The binder covered a largely helical face of a STAS domain-containing protein from Chloroflexota, together with the adjoining loops. This surface mixed hydrophobic side chains with polar and charged ones. All structures and all changes in binding were computed, and none was checked by experiment.

Target sequence: MEIKVSTQNGRVPITILHVDGNLDSNTAVPFQKKAEELIKGGARYILIDLAHSSFVTSRGLGAIHQIFKELNAIHPDATLNEEDIRKGIFAGTYTSPYLKVANLSEESKLVFKTTGFDLYIESYDDTKEAIAAF

Starting design, an 89-residue minibinder: GIDWMIIGKLEDPADKDRVRAVLERYYPDPEFEGDSFIMYDKNVTENEALNKMIKVKAVIKRELPGAKVYAAVLPADPKAVKNIIFGDN

This is the structural model for those sequences.
């Protein structure tokens, strides 16, 4: 697994993680640590580009969820607690403003939908559309 | 190990009966609903469940080469989903 990092300026500065390889039990920890390093270095809006990733396993989903939690914790304008976020997710009124994904494979869409990731992590069919949605 | 589910999704729901017939020749209890099916692999590692997923896809590809199926592996127990995916590190 390789991760290339780029930045794009939309309405906000977006850090894009280009994942080449699957997010699984072997790669989830290095992927999460890379995102944590970027956040420590100032990244506040992250797009995960999975165009070259055929699978996301349970461990890969776990890493994405931890990145969601860390971004939510570091933003000063994040005023909702976990319970209010959960209520908003179930009501269809909350998605993450800070973390989005792009270019999910059909298999990865299946795990996102089955686990409910699609309810709170917005996904887009291309990178330009995802960037515009921040 | 824990119990895993293999979730399959048919690109074309019209393939459902043909895919069911193929899977039932090799596996005891595929469960179909709509354009999807679930199979289980009990008390195994994730890698063992992924290997079964690959075999299931290969059987369908071999016997029904025109049928497109997408598949994934997730923990079968919602508590395991919560702990593995949504739990703290």

The binder presented its first and fourth strands and its second and third helices to the target. Each variant was built on, and compared with, the best design so far, called the working design. Mutations always refer to the binder.

The first variant combined M53I and I85S. Met53, in helix 2, had rested on the target's Phe55, and Ile85, in helix 3, on its Ser58, Leu61 and Phe117. With both in place, predicted binding fell sharply. The binder shifted, Ile53 found no steady partner, and Ser85 kept only Phe117. A small polar serine probably filled this hydrophobic site poorly, although either mutation could have contributed.

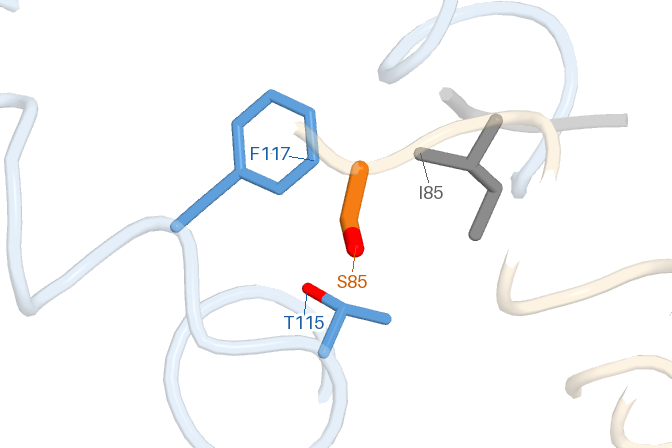
I85S near the target's Thr115 and Phe117, with the old side chain in gray, the new one in orange and target residues in blue. Only one of the repeated predictions is pictured each time, with dashes for its possible hydrogen bonds; the text follows the consensus of the predictions, so the two can differ.

Next came E46L and V69I. Glu46, in helix 2, had hydrogen-bonded to the backbone of the target's Ser58, while Val69, in strand 4, grazed its Glu107. The pair made the modelled binder far less sticky, and no reliable bound arrangement emerged. Leucine has no side-chain hydrogen-bonding group, which offered a plausible explanation.

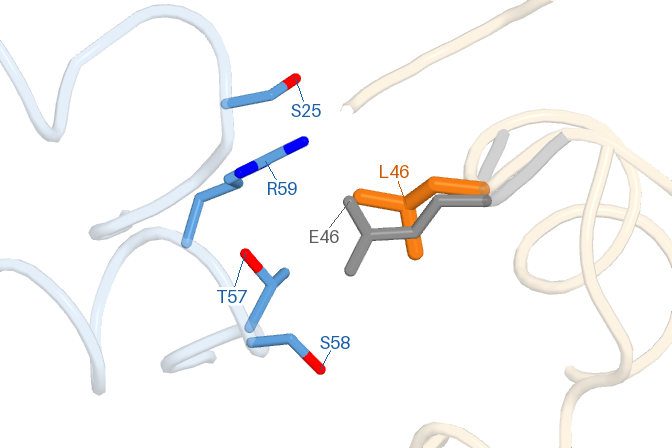
E46L beside the target's Ser25, Thr57, Ser58 and Arg59.

Another variant carried P75D, I84V, D88S and N89D. Pro75, in strand 4, had brushed the target's Ser58, and Ile84, in helix 3, lay against its Arg59. In the tail, Asp88 formed a salt bridge with target Lys69, and Asn89 leaned on target Gln66. The prediction was strongly unfavorable. Asp75 gained hydrogen bonds to Ser58 and a salt bridge with Arg59, but the binder shifted, Val84 left Arg59 and both mutated tail residues disengaged. The new polar contacts apparently could not offset the lost packing, which included that of Ile85 on Ser58 and Leu61.

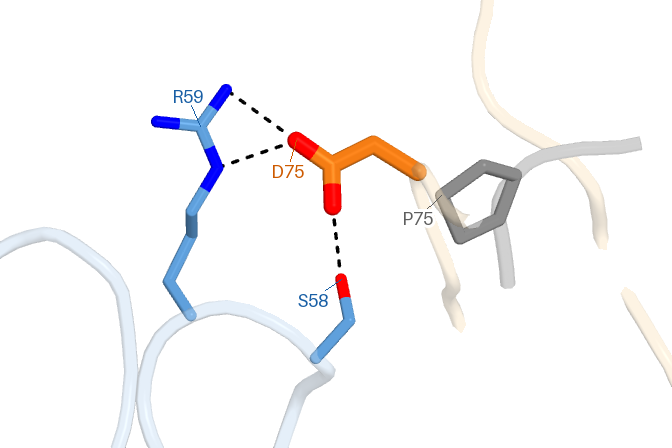
P75D with the target's Ser58 and Arg59.

E46D, L50I, P75K and F86Y were then introduced together. Glu46 and Pro75 had met the target at Ser58, Leu50 in helix 2 skimmed its Thr57, and Phe86 in helix 3 sat against its His65, Phe117 and Tyr120. Computed binding dropped steeply, and the binder could not be placed with confidence. Aspartate might have been too short to replace Glu46, but the effects were inseparable.

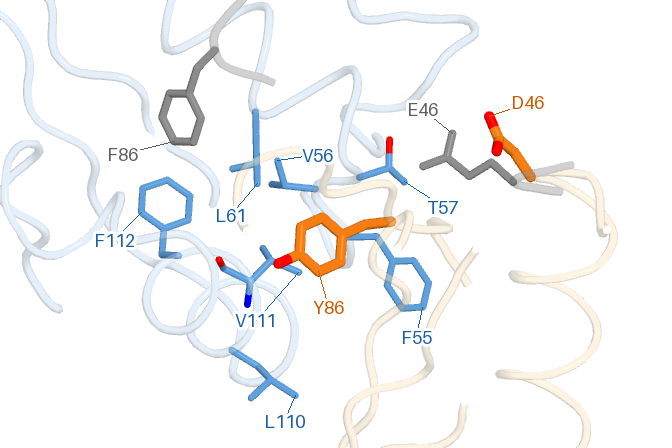
F86Y and E46D, shown with target residues including Phe55, Thr57, Leu61 and Leu110.

M5R and R62E altered the periphery. Met5, in strand 1, had only grazed the target's Thr114, and Arg62, in helix 2, had no lasting target contact. The mutations made the binder stickier in the prediction, and this variant became the working design. Arg5 still grazed Thr114 and Glu62 stayed clear of the target, so the contacts did not explain the gain.

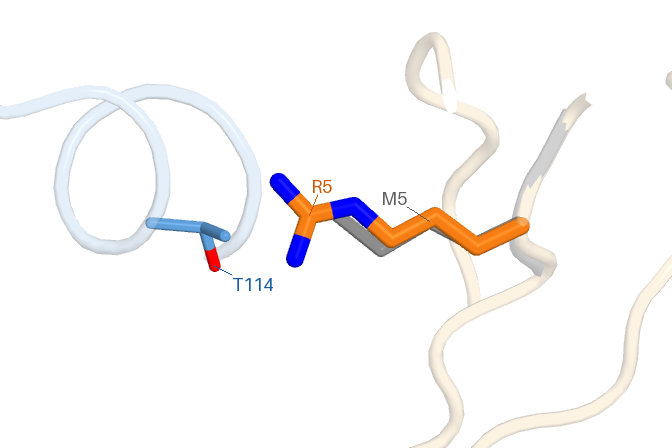
M5R beside the target's Thr114.

The following variant combined E46Q, I84L, F86Y and G87Q. On the target, Glu46 had bonded to Ser58, Ile84 lay on Ser58 and Arg59, Phe86 contacted His65, Phe117 and Tyr120, and the backbone of Gly87 bonded to Gln66. The set was predicted to be highly detrimental, yielding no dependable complex. Losing the Glu46 carboxylate or adding a hydroxyl to the Phe86 ring could have been responsible, but neither was tested alone.

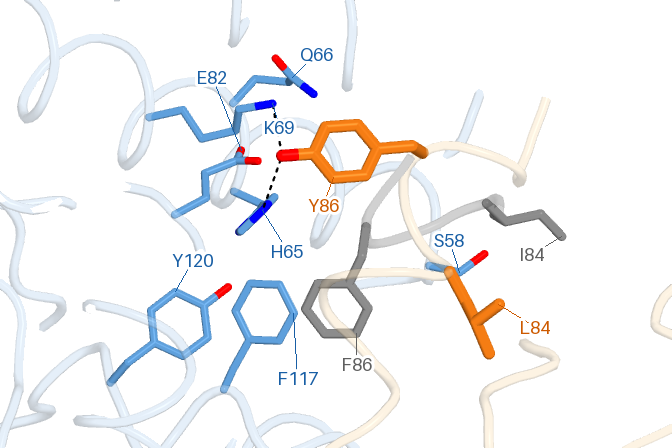
F86Y and I84L among target residues including Ser58, His65, Phe117 and Tyr120.

R5L, A71L, A72T and I84Q came next. Arg5 had lightly touched the target's Thr114. In strand 4, Ala71 skimmed its Glu107 and Leu110 and Ala72 rested on Leu110, while Ile84 lay on its Ser58 and Arg59. With these in place, predicted binding fell. Gln84 added a hydrogen bond to Ser58, Thr72 also reached target Val111, Leu71 made only glancing contacts and Leu5 lost touch. The binder's Lys9 came off Leu110 and Phe86 came off Tyr120, suggesting that the altered strands disturbed the fit.

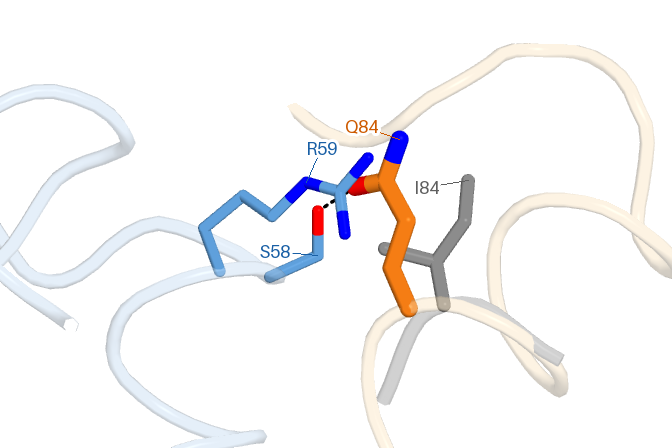
I84Q with the target's Ser58 and Arg59.

K57P and L74K were paired. Lys57, in helix 2, had formed a salt bridge with the target's Glu107, and Leu74, in strand 4, nestled against its Val111, Thr114 and Thr115. The modelled binder became much less sticky and had no well-defined position. Proline probably disrupted the helix while removing the bridge, and lysine would have put a charge against a largely nonpolar patch.

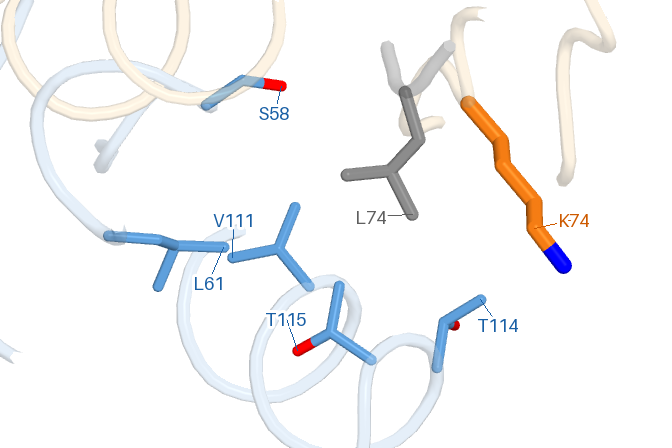
L74K among the target's Ser58, Leu61, Val111, Thr114 and Thr115.

I84Q was then tested alone, replacing the isoleucine that lay on the target's Ser58 and Arg59. It was predicted to be beneficial and was carried forward. Gln84 kept that packing and added a hydrogen bond to Ser58, an amide apparently suiting these polar neighbors better than a hydrocarbon. Glu46 also gained hydrogen bonds to target Ser25, despite approaching the like-charged Asp24, while Phe86 left Phe117 and Gly87 lost its bond to Gln66. The earlier decline in a variant containing I84Q therefore probably arose from its companions.

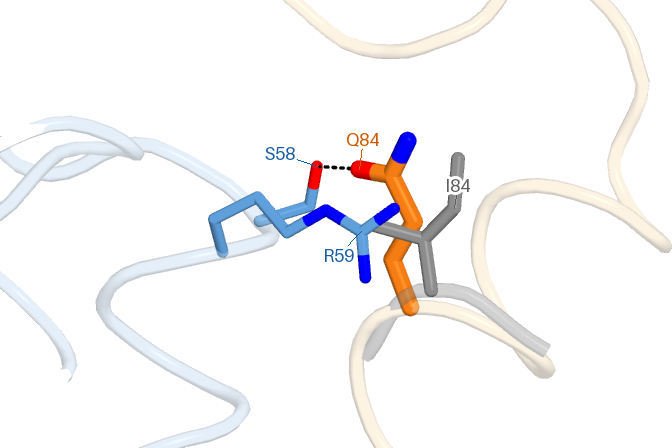
I84Q alongside the target's Ser58 and Arg59.

Q84I was combined with D88R. Gln84 had packed against the target's Ser58 and Arg59 and bonded to the former, and Asp88 paired with its Lys69. With both in place, computed binding weakened. Ile84 retained the packing without the hydrogen bond, Glu46 lost its bonds to Ser25, and Arg88 merely brushed Gln66 and Lys69. Removing the amide was a likely cause, and placing arginine near lysine may have added to it.

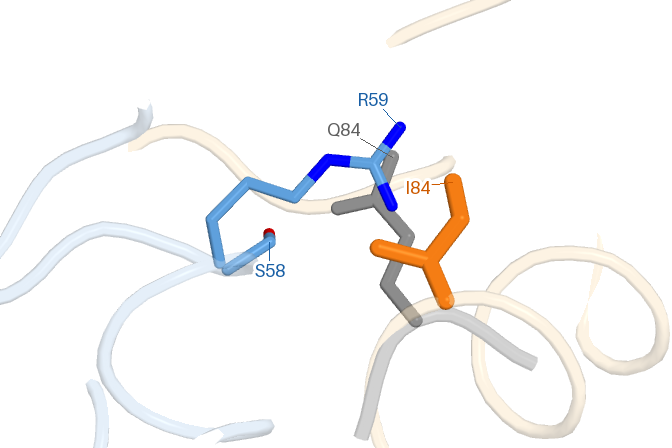
Q84I with the target's Ser58 and Arg59.

The next pair was L50D and I85L. Leu50 now rested on the target's Phe55 and Thr57, and Ile85 on its Ser58, Leu61, Thr115 and Phe117. The mutations left the binder far less sticky in the model, with no credible docking arrangement. Aspartate was presumably a poor partner for an aromatic ring, and leucine may have lacked the shape that the Ile85 site required.

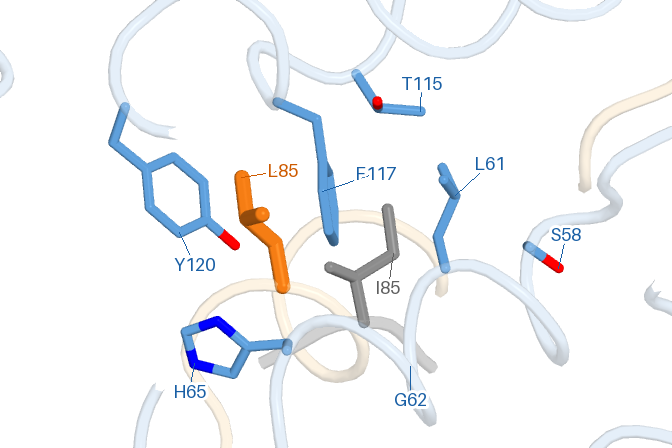
I85L among target residues including Ser58, Leu61, Thr115 and Phe117.

R5N, E46V, L50F and I85V formed another variant. Arg5 had grazed the target's Thr114, Glu46 hydrogen-bonded to its Ser25 and Thr57, and Leu50 and Ile85 held the contacts just described. The computed verdict was strongly detrimental, and the complex was again uncertain. Valine could not reproduce the bonds of Glu46, and resizing the packing residues may have compounded that loss.

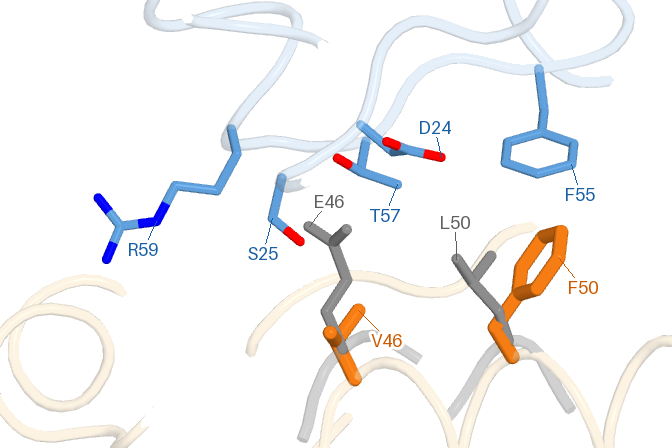
E46V and L50F near the target's Asp24, Ser25, Phe55, Thr57 and Arg59.

K57E and L74P changed the lysine paired with the target's Glu107 and the leucine lying on its Thr114 and Thr115. With these in place, predicted binding fell markedly. The binder adopted a different pose, in which Glu57 only skimmed target Ser25, although Pro74 still met both threonines. Charge reversal probably turned attraction to Glu107 into repulsion, and proline may have distorted strand 4.

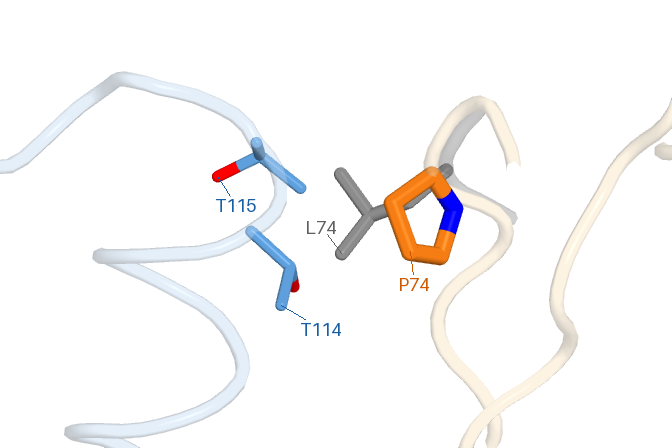
L74P beside the target's Thr114 and Thr115.

A further variant carried I2M, M53L, A80E and D88G. Ile2 in strand 1, Met53 in helix 2 and Ala80 in helix 3 had no steady target contact in the working design, whereas Asp88 paired with the target's Lys69. The set made the modelled binder stickier and became the working design. Met2 and Gly88 made no lasting contact, Leu53 brushed target Phe55, and Glu80 just reached target Arg59. Ile54 and Lys57 now packed on Phe55, and Ile7 on Thr114, although Ala72 left Leu110. Better enclosure of Phe55 may have outweighed the lost salt bridge, but no single mutation could be credited.

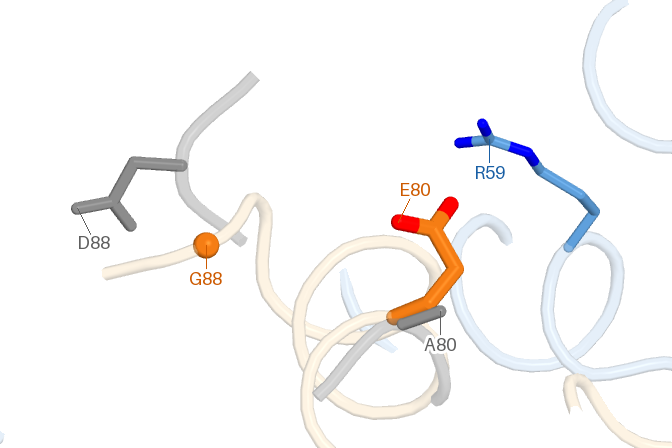
D88G and A80E, shown with the target's Arg59.

Y70A removed a strand 4 ring that had lain across the target's Glu106 and Glu107. It was predicted to be essentially inconsequential and was not retained. Ala70 still contacted Glu106, and Lys57 gained packing on Glu107. The ring apparently contributed little against these acidic side chains, or the lysine compensated.

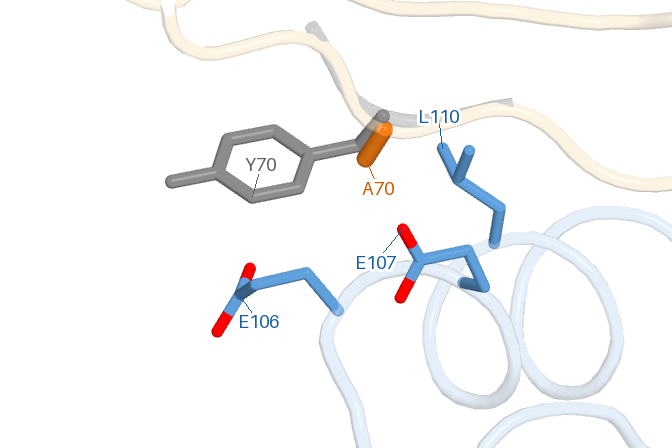
Y70A near the target's Glu106, Glu107 and Leu110.

Q84I was then made alone, at the glutamine that lay on the target's Ser58 and Arg59 and bonded to Ser58. With it in place, predicted binding declined. Ile84 preserved the packing but lost the hydrogen bond, and Glu46 moved toward Arg59. This mirrored the earlier gain from I84Q and supported a role for the amide.

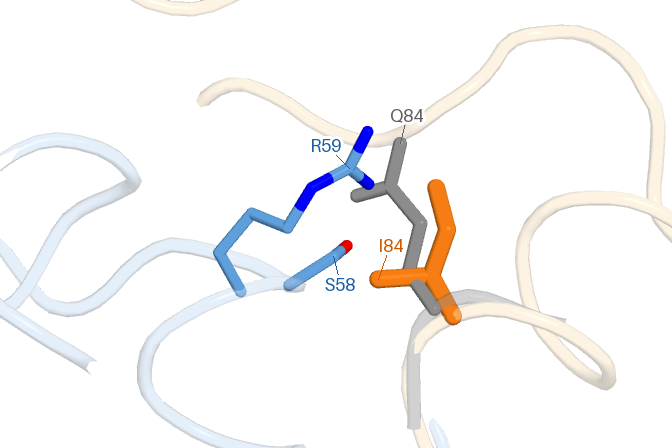
Q84I alongside the target's Ser58 and Arg59.

L50A shortened a helix 2 side chain that had rested on the target's Phe55. It rendered the computed binder less sticky. Ala50 no longer reached the target, and Ile54 and Lys57 also came away from Phe55, suggesting that Leu50 supported the whole cluster around the ring.

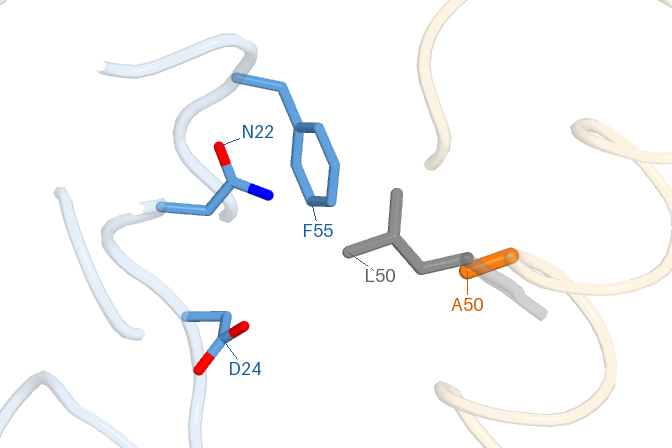
L50A near the target's Asn22, Asp24 and Phe55.

L53M was paired with V81Y. Leu53 had lightly touched the target's Phe55, and Val81, in helix 3, its Thr115. The variant was predicted to be highly detrimental. Both new side chains packed more fully on those partners, but Lys57 left Phe55 and Glu46 lost its packing on Ser25. The bulky tyrosine may have crowded the interface, though the contacts did not clearly account for so large a decline.

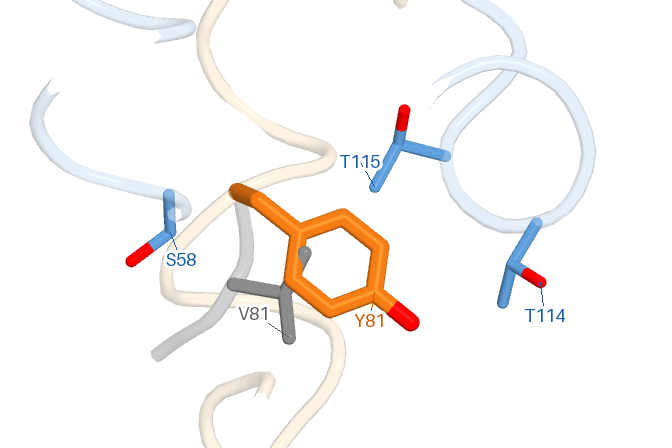
V81Y with the target's Ser58, Thr114 and Thr115.

I54V trimmed a methyl group from another helix 2 residue lying on the target's Phe55. With it in place, predicted binding fell. Val54 lost contact, as did Lys57 with the ring, and closer packing by Leu53 did not make up the difference. The reach of isoleucine appeared to matter.

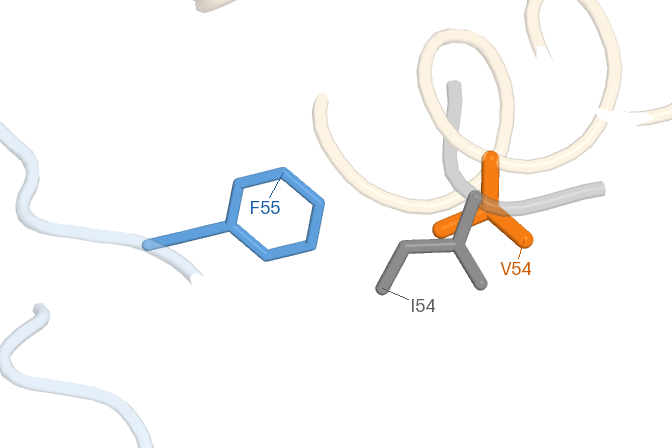
I54V beside the target's Phe55.

The best design overall carried I2M, M5R, M53L, R62E, A80E, I84Q and D88G. It was predicted to bind far better than the starting design, with a confidently modelled interface.

Final sequence: GMDWRIIGKLEDPADKDRVRAVLERYYPDPEFEGDSFIMYDKNVTENEALNKLIKVKAVIKEELPGAKVYAAVLPADPKEVKNQIFGGN

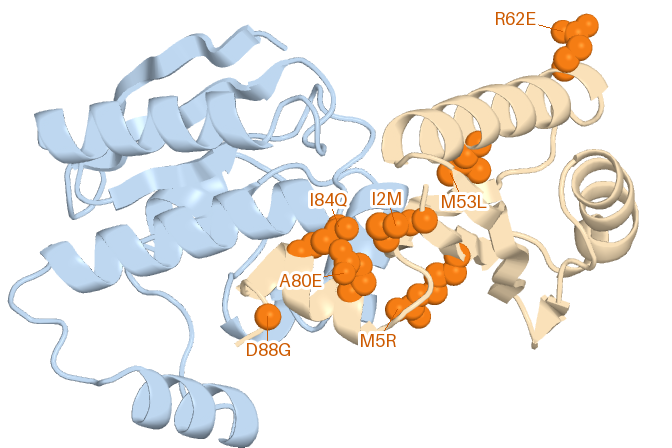
The final complex, with the target in pale blue, the binder in pale orange and side chains differing from the start as orange spheres.

The predictions favored hydrophobic side chains long enough to enclose the target's Phe55, namely Leu50 and Ile54, and a glutamine at binder position 84 that could both pack against and hydrogen-bond to its Ser58. Single mutations supported each of these preferences. Combined mutations suggested, less directly, keeping Glu46 at the target's Ser25 and Thr57, Lys57 opposite Glu107, Leu74 on Thr114 and Thr115, Ile85 against Leu61 and Phe117, and Phe86 on His65. The binder's Ile7 and Lys9, never mutated, covered target Leu110, with Lys9 also pairing with Glu106. The Tyr70 ring and the Asp88 salt bridge appeared dispensable. The predictions disfavored shortening the side chains around Phe55 and, with the same caution about combined mutations, replacing Glu46, putting charged or polar groups at hydrophobic contacts, introducing proline into the contacting helix or strand, and adding bulk at position 81.